# Designing a minibinder for AtpZ

The target is the AtpZ protein from Bacillaceae.

Target sequence: MQNPKRFRQTMRALALMSTISSYLVGSTLLGIFGGRWLDGYFGTQSTFLIIGLLVGIGTGTYGVFQVVRHFLGDNQ

Starting minibinder: PPEEPFAKGIIKAITTAGVKQVGEIEKNALKKIFAEEEEENEEELEELLELQEEINEIQEVGIIKIAEEAVDNQ

Folding the sequences together gives this model.
């Protein structure tokens, strides 16, 4: 038996939300921990951590745009 | 002025702005999914929007806490 179309829309929405969360969280955490490591290596206080956070969130936002475009098929 | 409060303030500002921006993209994408499929149940859309907002709030708080702990542990 095939499931209703409503179930498929919900699964599509959940898949999109999971992908977006992974991009944002993954890139941001890499930036934070990478920046913290660089701060320790160069002996700075939170300079590279802030830079890493900015880069991570920026990269994550870009990835989110790309995921949304691919998921929705560019019908804007 | 202590250096740590400035770093934590900047962390909060960047994270809040970034999560808010991504949240708007997510909201618009969910609305398009339901609109482009020619319905269906607005109750499902509303439930997903509420879930997405809750997830974004957890992400914002979690990212801020992790970054602040990274500052505190240097």
């Amino acid at each position: 038996m095939q499931n209703p179309k409503r179930f498929r829309q919900t699964m599509r929405a959940l898949a999109l939300m999971s992908t977006i969360s992974s991009y944002l969280v993954g890139s941001t955490l890499l930036g934070i921990f990478g920046g913290r490591w660089l701060d320790g290596y160069f002996g700075t206080q939170s300079t590279f951590l802030i830079i890493g956070l900015l880069v991570g969130i920026g990269t994550g936002t870009y990835g989110v745009f790309q995921v949304v475009r691919h998921f929705l098929g560019d019908n804007q | 002025p202590p250096e740590e409060p400035f770093a934590k303030g900047i962390i909060k500002a960047i994270t809040t702005a970034g999560v808010k921006q991504v949240g708007e993209i997510e909201k618009n994408a969910l609305k398009k999914i339901f609109a482009e499929e020619e319905e269906e149940n607005e109750e499902e859309l509303e439930e997903l929007l509420e879930l997405q907002e809750e997830i974004n709030e957890i992400q914002e708080v979690g990212i801020i806490k992790i970054a602040e702990e990274a500052v505190d542990n240097q």

All structures and binding effects described here, however plausible, are computed predictions, not measurements.

## The polar patch near the target's N-terminus and the nonpolar middle

Binder Glu37 rests against target Gln9, and binder Leu51 against target Met17. What does p.Glu37Lys/p.Leu51Phe do to the complex?

Predicted binding is about the same, so the starting design remains the running best. Lys37 finds no steady partner, Phe51 keeps the contact with target Met17, and binder Ile25 loses target Val64. The flexible methionine seems to accept either an aliphatic or an aromatic neighbor.

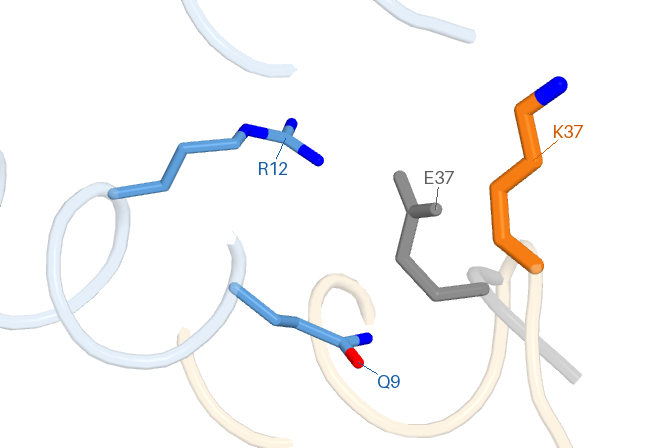
The binder replacement p.Glu37Lys, with the old side chain in gray, the new one in orange, and target Gln9 and Arg12 in blue. In every panel, a dashed line is a polar contact in that particular model; a bond that most other predictions lack is treated as absent in the text.

What follows from p.Glu3Asp/p.Ala67Gly, given that binder Glu3 only grazes target Gln45 while binder Ala67 sits against target Ile32?

The predicted effect is neutral, and neither replacement is kept. Asp3 has no lasting contact, and Gly67 just brushes target Ile32 and Leu49. Binder Ile66 now meets target Ile32, which may make up for the missing methyl group.

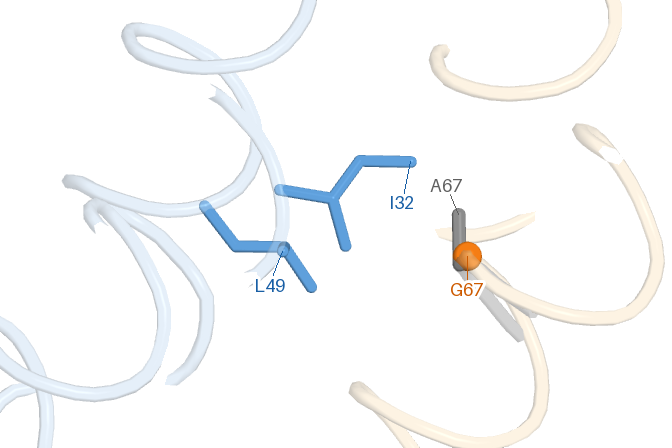
Binder p.Ala67Gly beside target Ile32 and Leu49.

Binder Glu44 lies against target Arg6 and hydrogen-bonds to target Thr10. How does p.Glu44Leu fare?

By the model, this design is about as likely to bind as the running best, which stays. Leu44 cannot form the side-chain hydrogen bond, but it settles against target Thr10. Either the polar contact contributes little or the new packing offsets its loss.

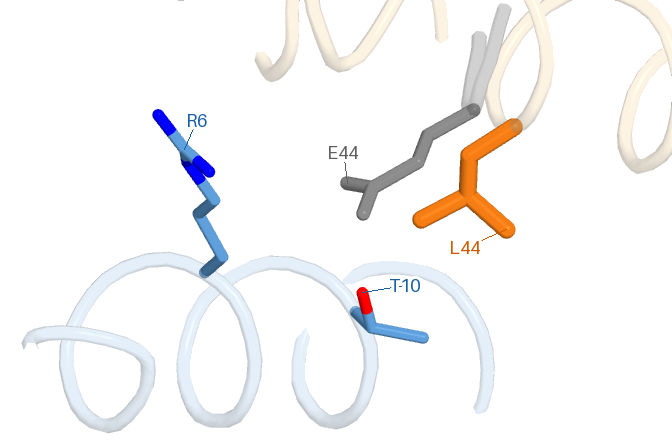
Binder p.Glu44Leu with target Arg6 and Thr10.

In the binder's second helix, Ile63 contacts target Thr28. What is the effect of p.Ile63Trp?

The replacement is predicted to destabilize the complex and is dropped. No reliable bound arrangement emerges, so there are no new contacts to inspect. One plausible reading is that the broad indole ring does not fit a space that suits isoleucine.

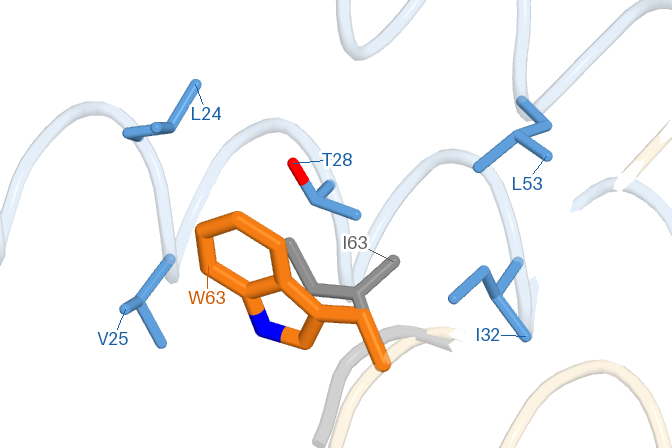
Binder p.Ile63Trp with target Leu24, Val25, Thr28, Ile32 and Leu53.

## The target's C-terminal helix and the surface around its Phe33

Ile25, in the binder's first helix, meets target Val64 and Val68, while binder Glu44 engages target Arg6 and Thr10. How does p.Ile25Met/p.Glu44Lys compare with the running best?

Predicted binding is weaker, and the pair is discarded. Met25 touches target Val64 and Phe65, but both it and binder Ala29 are now out of contact with target Val68. Lys44 only skims target Arg6 and Thr10. The cost could come from uncovering the valine, from putting a positive charge near the arginine, or from both.

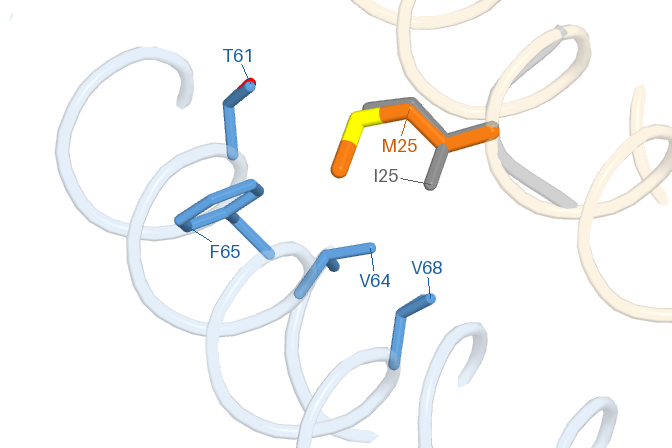
Binder p.Ile25Met with target Thr61, Val64, Phe65 and Val68.

Binder Gln21 lightly touches target Thr61, and binder Ile66 leans on target Leu29 and Phe33. Does p.Gln21Ser/p.Ile66Met shift the prediction?

There is no appreciable change, so the running best stands. Ser21 makes no steady contact, while Met66 retains both partners of the isoleucine. Exchanging one hydrophobic side chain for another of similar size probably preserves what this surface needs.

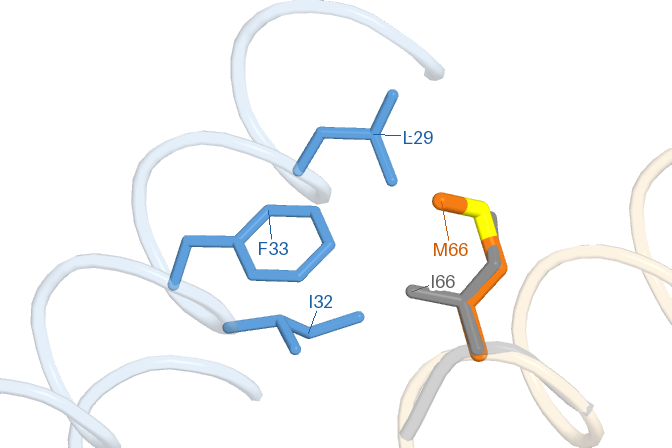
Binder p.Ile66Met beside target Leu29, Ile32 and Phe33.

Binder Ala70 is only just in reach of target Ile32, Arg36 and Leu49. What happens with p.Ala70Glu?

The complex is predicted to be about as stable as before, and alanine stays. Glu70 lies against target Phe33, Arg36 and Leu49 and forms a salt bridge with the arginine. Pairing charges means removing some of their water and restricting their motion, which may cancel the attraction here.

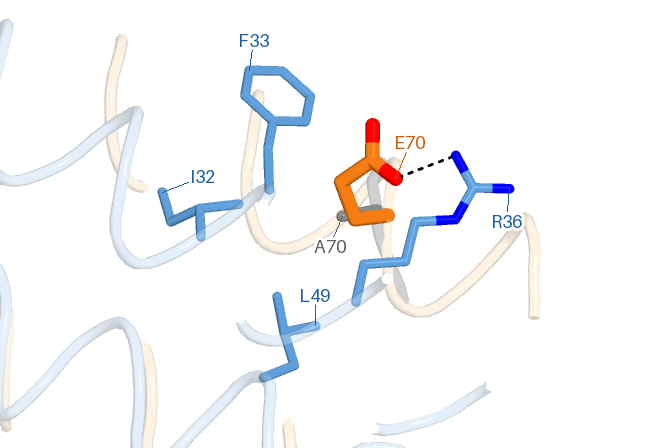
Binder p.Ala70Glu with target Ile32, Phe33, Arg36 and Leu49.

## Along the target from Arg6 to Val25

Glu37, in the binder's loop, contacts target Gln9, and binder Gln52 lies against target Met17. What does p.Glu37Asp/p.Gln52Met do?

The pair is predicted to stabilize the complex, and this design becomes the running best. Asp37 stays against target Gln9 and adds a hydrogen bond to it. Met52 only grazes target Met17, and binder Ile25 loses target Val64. The shorter acid may be better placed for hydrogen bonding, but neither replacement is tested alone, so the gain belongs to the pair.

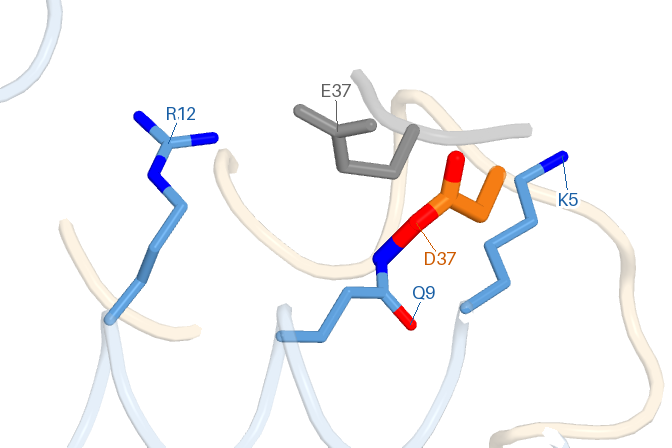
Binder p.Glu37Asp with target Lys5, Gln9 and Arg12.

Binder Gln59 hydrogen-bonds to target Ser21 and fits against both that serine and target Val25. How does p.Gln59Asn, which shortens the side chain by one methylene group, affect the prediction?

Predicted binding is stronger, and Asn59 joins the running best. It keeps the hydrogen bond and the contact with target Val25, though it no longer presses against the serine. No added contact explains the gain. Perhaps the shorter amide makes the same bond with less crowding or less loss of flexibility.

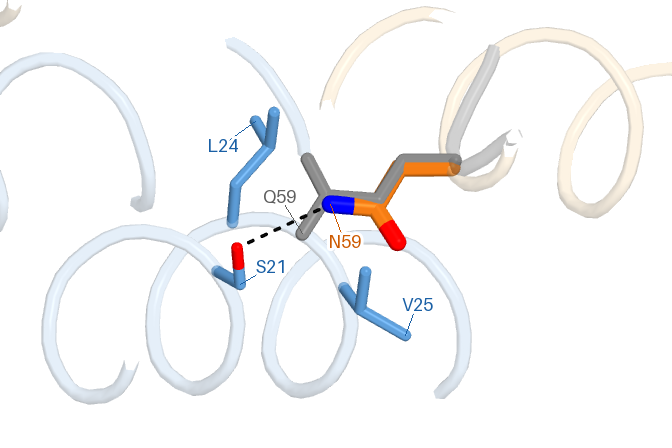
Binder p.Gln59Asn beside target Ser21, Leu24 and Val25.

In the running best, binder Asn41 hydrogen-bonds to target Gln9, and binder Glu44 forms a salt bridge with target Arg6. What comes of p.Asn41Asp/p.Glu44Leu?

The predicted effect is negligible, and the pair is not carried forward. Asp41 takes over the salt bridge to target Arg6, with Leu44 resting on the same arginine. Binder Asp37 also pairs with target Arg12, and target Met17 gains binder Met52 while losing binder Leu30. These exchanges may roughly balance.

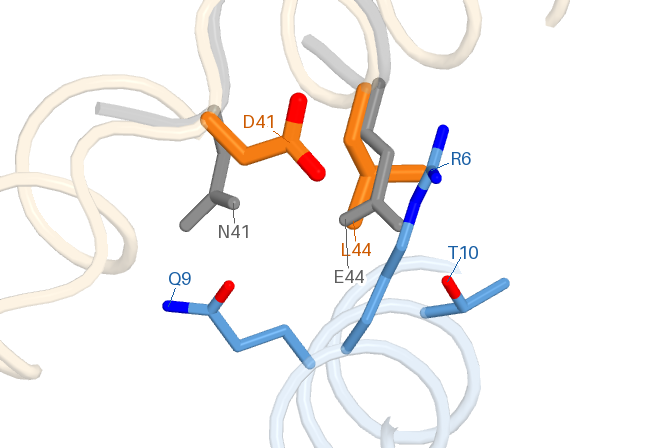
Binder p.Asn41Asp/p.Glu44Leu with target Arg6, Gln9 and Thr10.

## The surfaces around target Ala13 and Leu49

Binder Ile10 sits against target Ile50, and binder Leu30 covers target Ala13 and Met17. What is the result of p.Ile10Met/p.Leu30Arg?

By the model, the design is far less likely to bind, and it is set aside. Met10 still meets target Ile50, whereas Arg30 has no steady target contact. Binder Met52 gains contact with target Met17. Trading a leucine on a nonpolar patch for a charged residue is a likely cause, although a contribution from Met10 cannot be excluded.

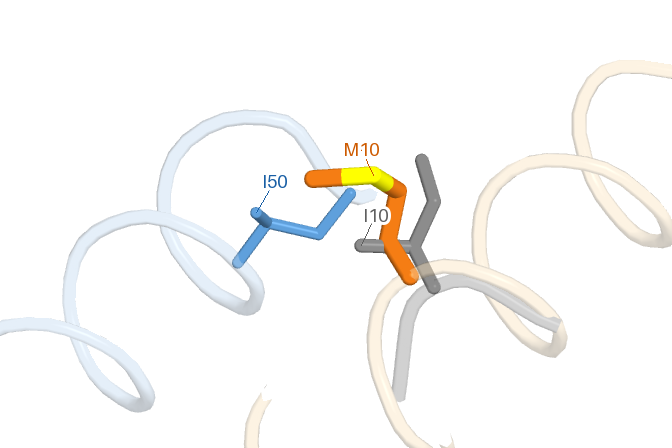
Binder p.Ile10Met beside target Ile50.

Binder Ala70 now rests on target Leu49. How does p.Ala70Leu fare?

Predicted binding hardly moves, so the running best keeps alanine. Leu70 reaches target Phe33, Arg36 and Leu49, with a backbone hydrogen bond to the arginine, and binder Gln74 picks up target Gln45. However, binder Ile66, Ala67 and Val71 lose their contacts with target Phe33, Ile32 and Leu49, respectively. The larger side chain appears to gain contact at its neighbors' expense.

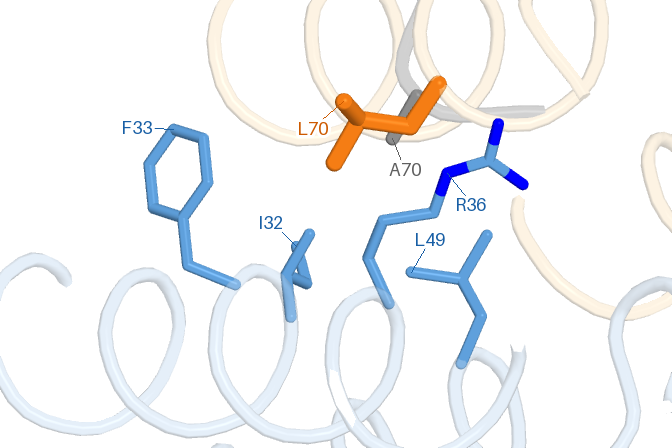
Binder p.Ala70Leu with target Ile32, Phe33, Arg36 and Leu49.

Glu38, in the binder's loop, has no regular partner on the target. What does p.Glu38Gly change?

It is predicted neither to stabilize nor to destabilize the complex, and it is not kept. Gly38 likewise lacks a partner, although binder Thr15 gains contact with target Ile57. A loop position outside the contact surface can probably spare its side chain.

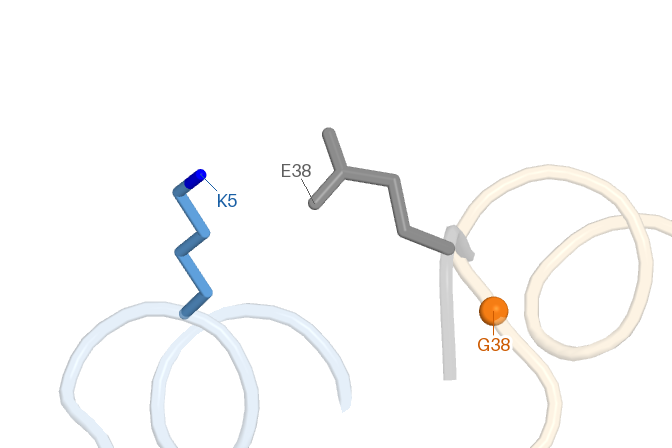
Binder p.Glu38Gly with target Lys5.

Binder Glu4 has no steady target contact, and binder Leu48 only brushes target Ala13, Leu14 and Met17. How does p.Glu4Ala/p.Leu48Gln compare?

The predicted effect is positive, and both replacements enter the running best. Ala4 still has no target partner, while Gln48 lies against target Ala13 and Met17, and binder Met52 also closes onto that methionine. The unbranched stem of glutamine may fit this surface better than leucine does. Alanine could also help indirectly by favoring the binder's first helix, and the two effects cannot be separated.

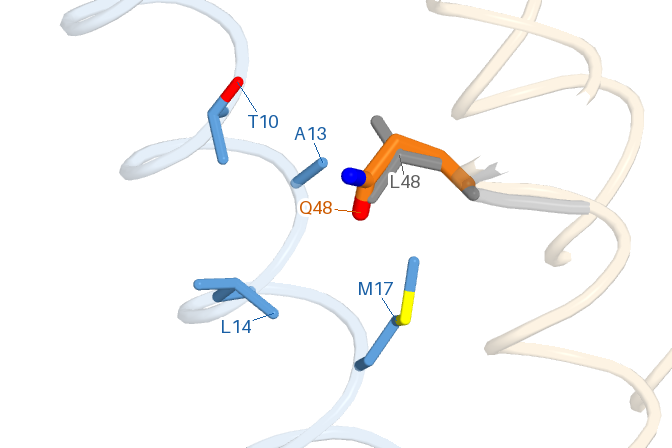
Binder p.Leu48Gln with target Thr10, Ala13, Leu14 and Met17.

## The target's loop and the helix leading into it

Asp72, near the end of the binder's second helix, makes no lasting contact with the target. What happens with p.Asp72Pro?

The design is less likely to bind, by the model, and Asp72 stays. Pro72 touches target Arg36 and Gln45, but binder Gln74 loses its hydrogen bonds to target Asp39 and to the side chain and backbone of target Ser46. Proline restricts the backbone and lacks the amide hydrogen a helix uses, so it probably steers the binder's tail out of position.

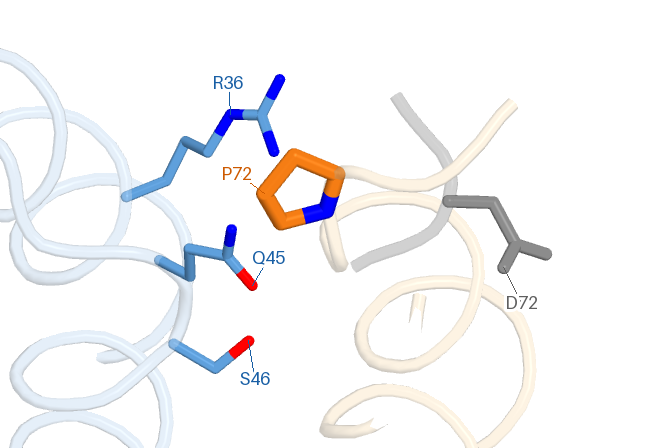
Binder p.Asp72Pro with target Arg36, Gln45 and Ser46.

Binder Asn73 makes a glancing contact with target Arg36. What is the effect of p.Asn73Glu?

Predicted binding is essentially unchanged, and the replacement is left out. Glu73 forms a salt bridge with target Arg36, as binder Glu70 does in an earlier design. That arginine may be so well solvated that an acidic partner adds little.

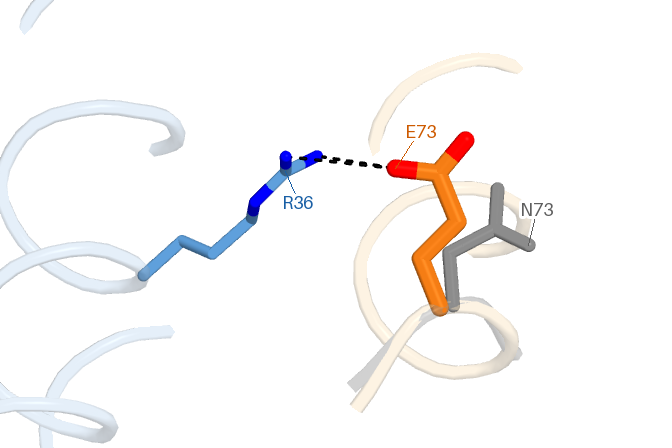
Binder p.Asn73Glu beside target Arg36.

Binder Glu47 just reaches target Arg6, and binder Ile63 sits against target Thr28. What does p.Glu47Val/p.Ile63Arg do?

The pair is predicted to destabilize the complex greatly, and the running best stands. The model cannot place the binder with confidence, so the new contacts are unknown. Because tryptophan at binder position 63 also leaves the placement uncertain, a long, charged arginine there is a reasonable suspect, though Val47 may share the responsibility.

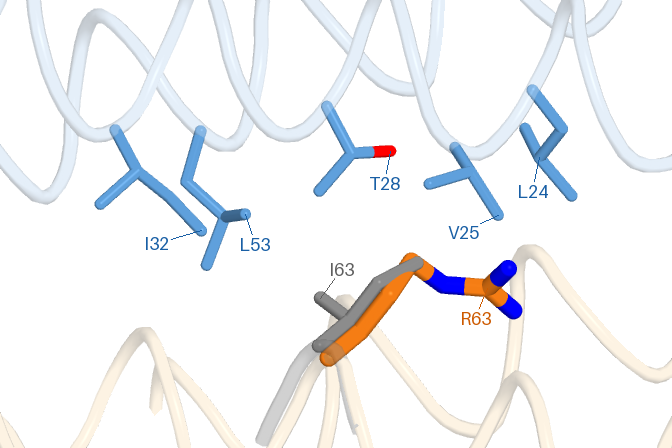
Binder p.Ile63Arg with target Leu24, Val25, Thr28, Ile32 and Leu53.

## The whole interface

The best design overall carries p.Glu4Ala/p.Glu37Asp/p.Leu48Gln/p.Gln52Met/p.Gln59Asn. Its predicted binding is far stronger than that of the starting design, and its interface is modelled with confidence.

Final minibinder: PPEAPFAKGIIKAITTAGVKQVGEIEKNALKKIFAEDEEENEEELEEQLELMEEINEINEVGIIKIAEEAVDNQ

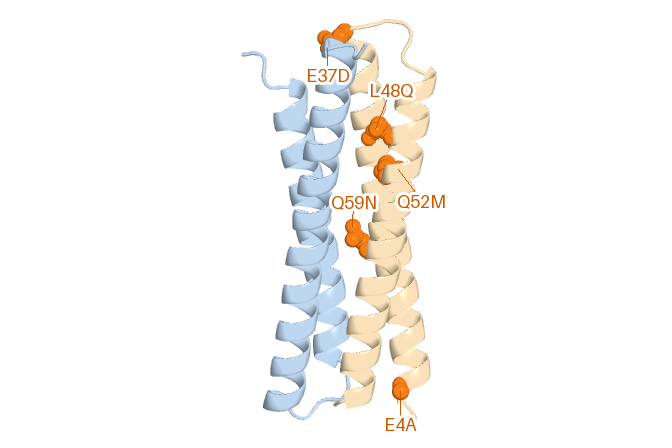
The final complex, with the target in pale blue, the binder in pale orange, and side chains that differ from the start as orange spheres.

The predictions favor a largely hydrophobic face spread over both binder helices. On the first, Ile10, Ile11 and Ile14 cover target Ile50, Leu53 and Leu54. Binder Val22, Ile25 and Ala29 meet the surface around target Val64 and Val68, and binder Leu30 lies on target Ala13 and Met17. On the second helix, Gln48, Leu51, Met52 and Ile55 gather around target Met17, while binder Ile63, Ile66 and Ala67 follow the target from Thr28 to Phe33. Isoleucine is the favored residue among those tried at binder position 63, whereas position 66 also accepts methionine.

Among polar contacts, the predictions favor a short amide at binder position 59 for target Ser21, and a tail that lets binder Gln74 hydrogen-bond to target Asp39 and Ser46. Binder Asp37 with Met52, and Gln48 with Ala4, are supported only as pairs, and Asp37 is not among the steady contacts of the final model.

New salt bridges to target Arg36 and extra bulk at binder position 70 bring no predicted gain. In the binder, the predictions argue against tryptophan at 63 and proline at 72. With less certainty, because each comes with a second replacement, they also argue against arginine at 30 or 63, and against methionine at 25 combined with lysine at 44.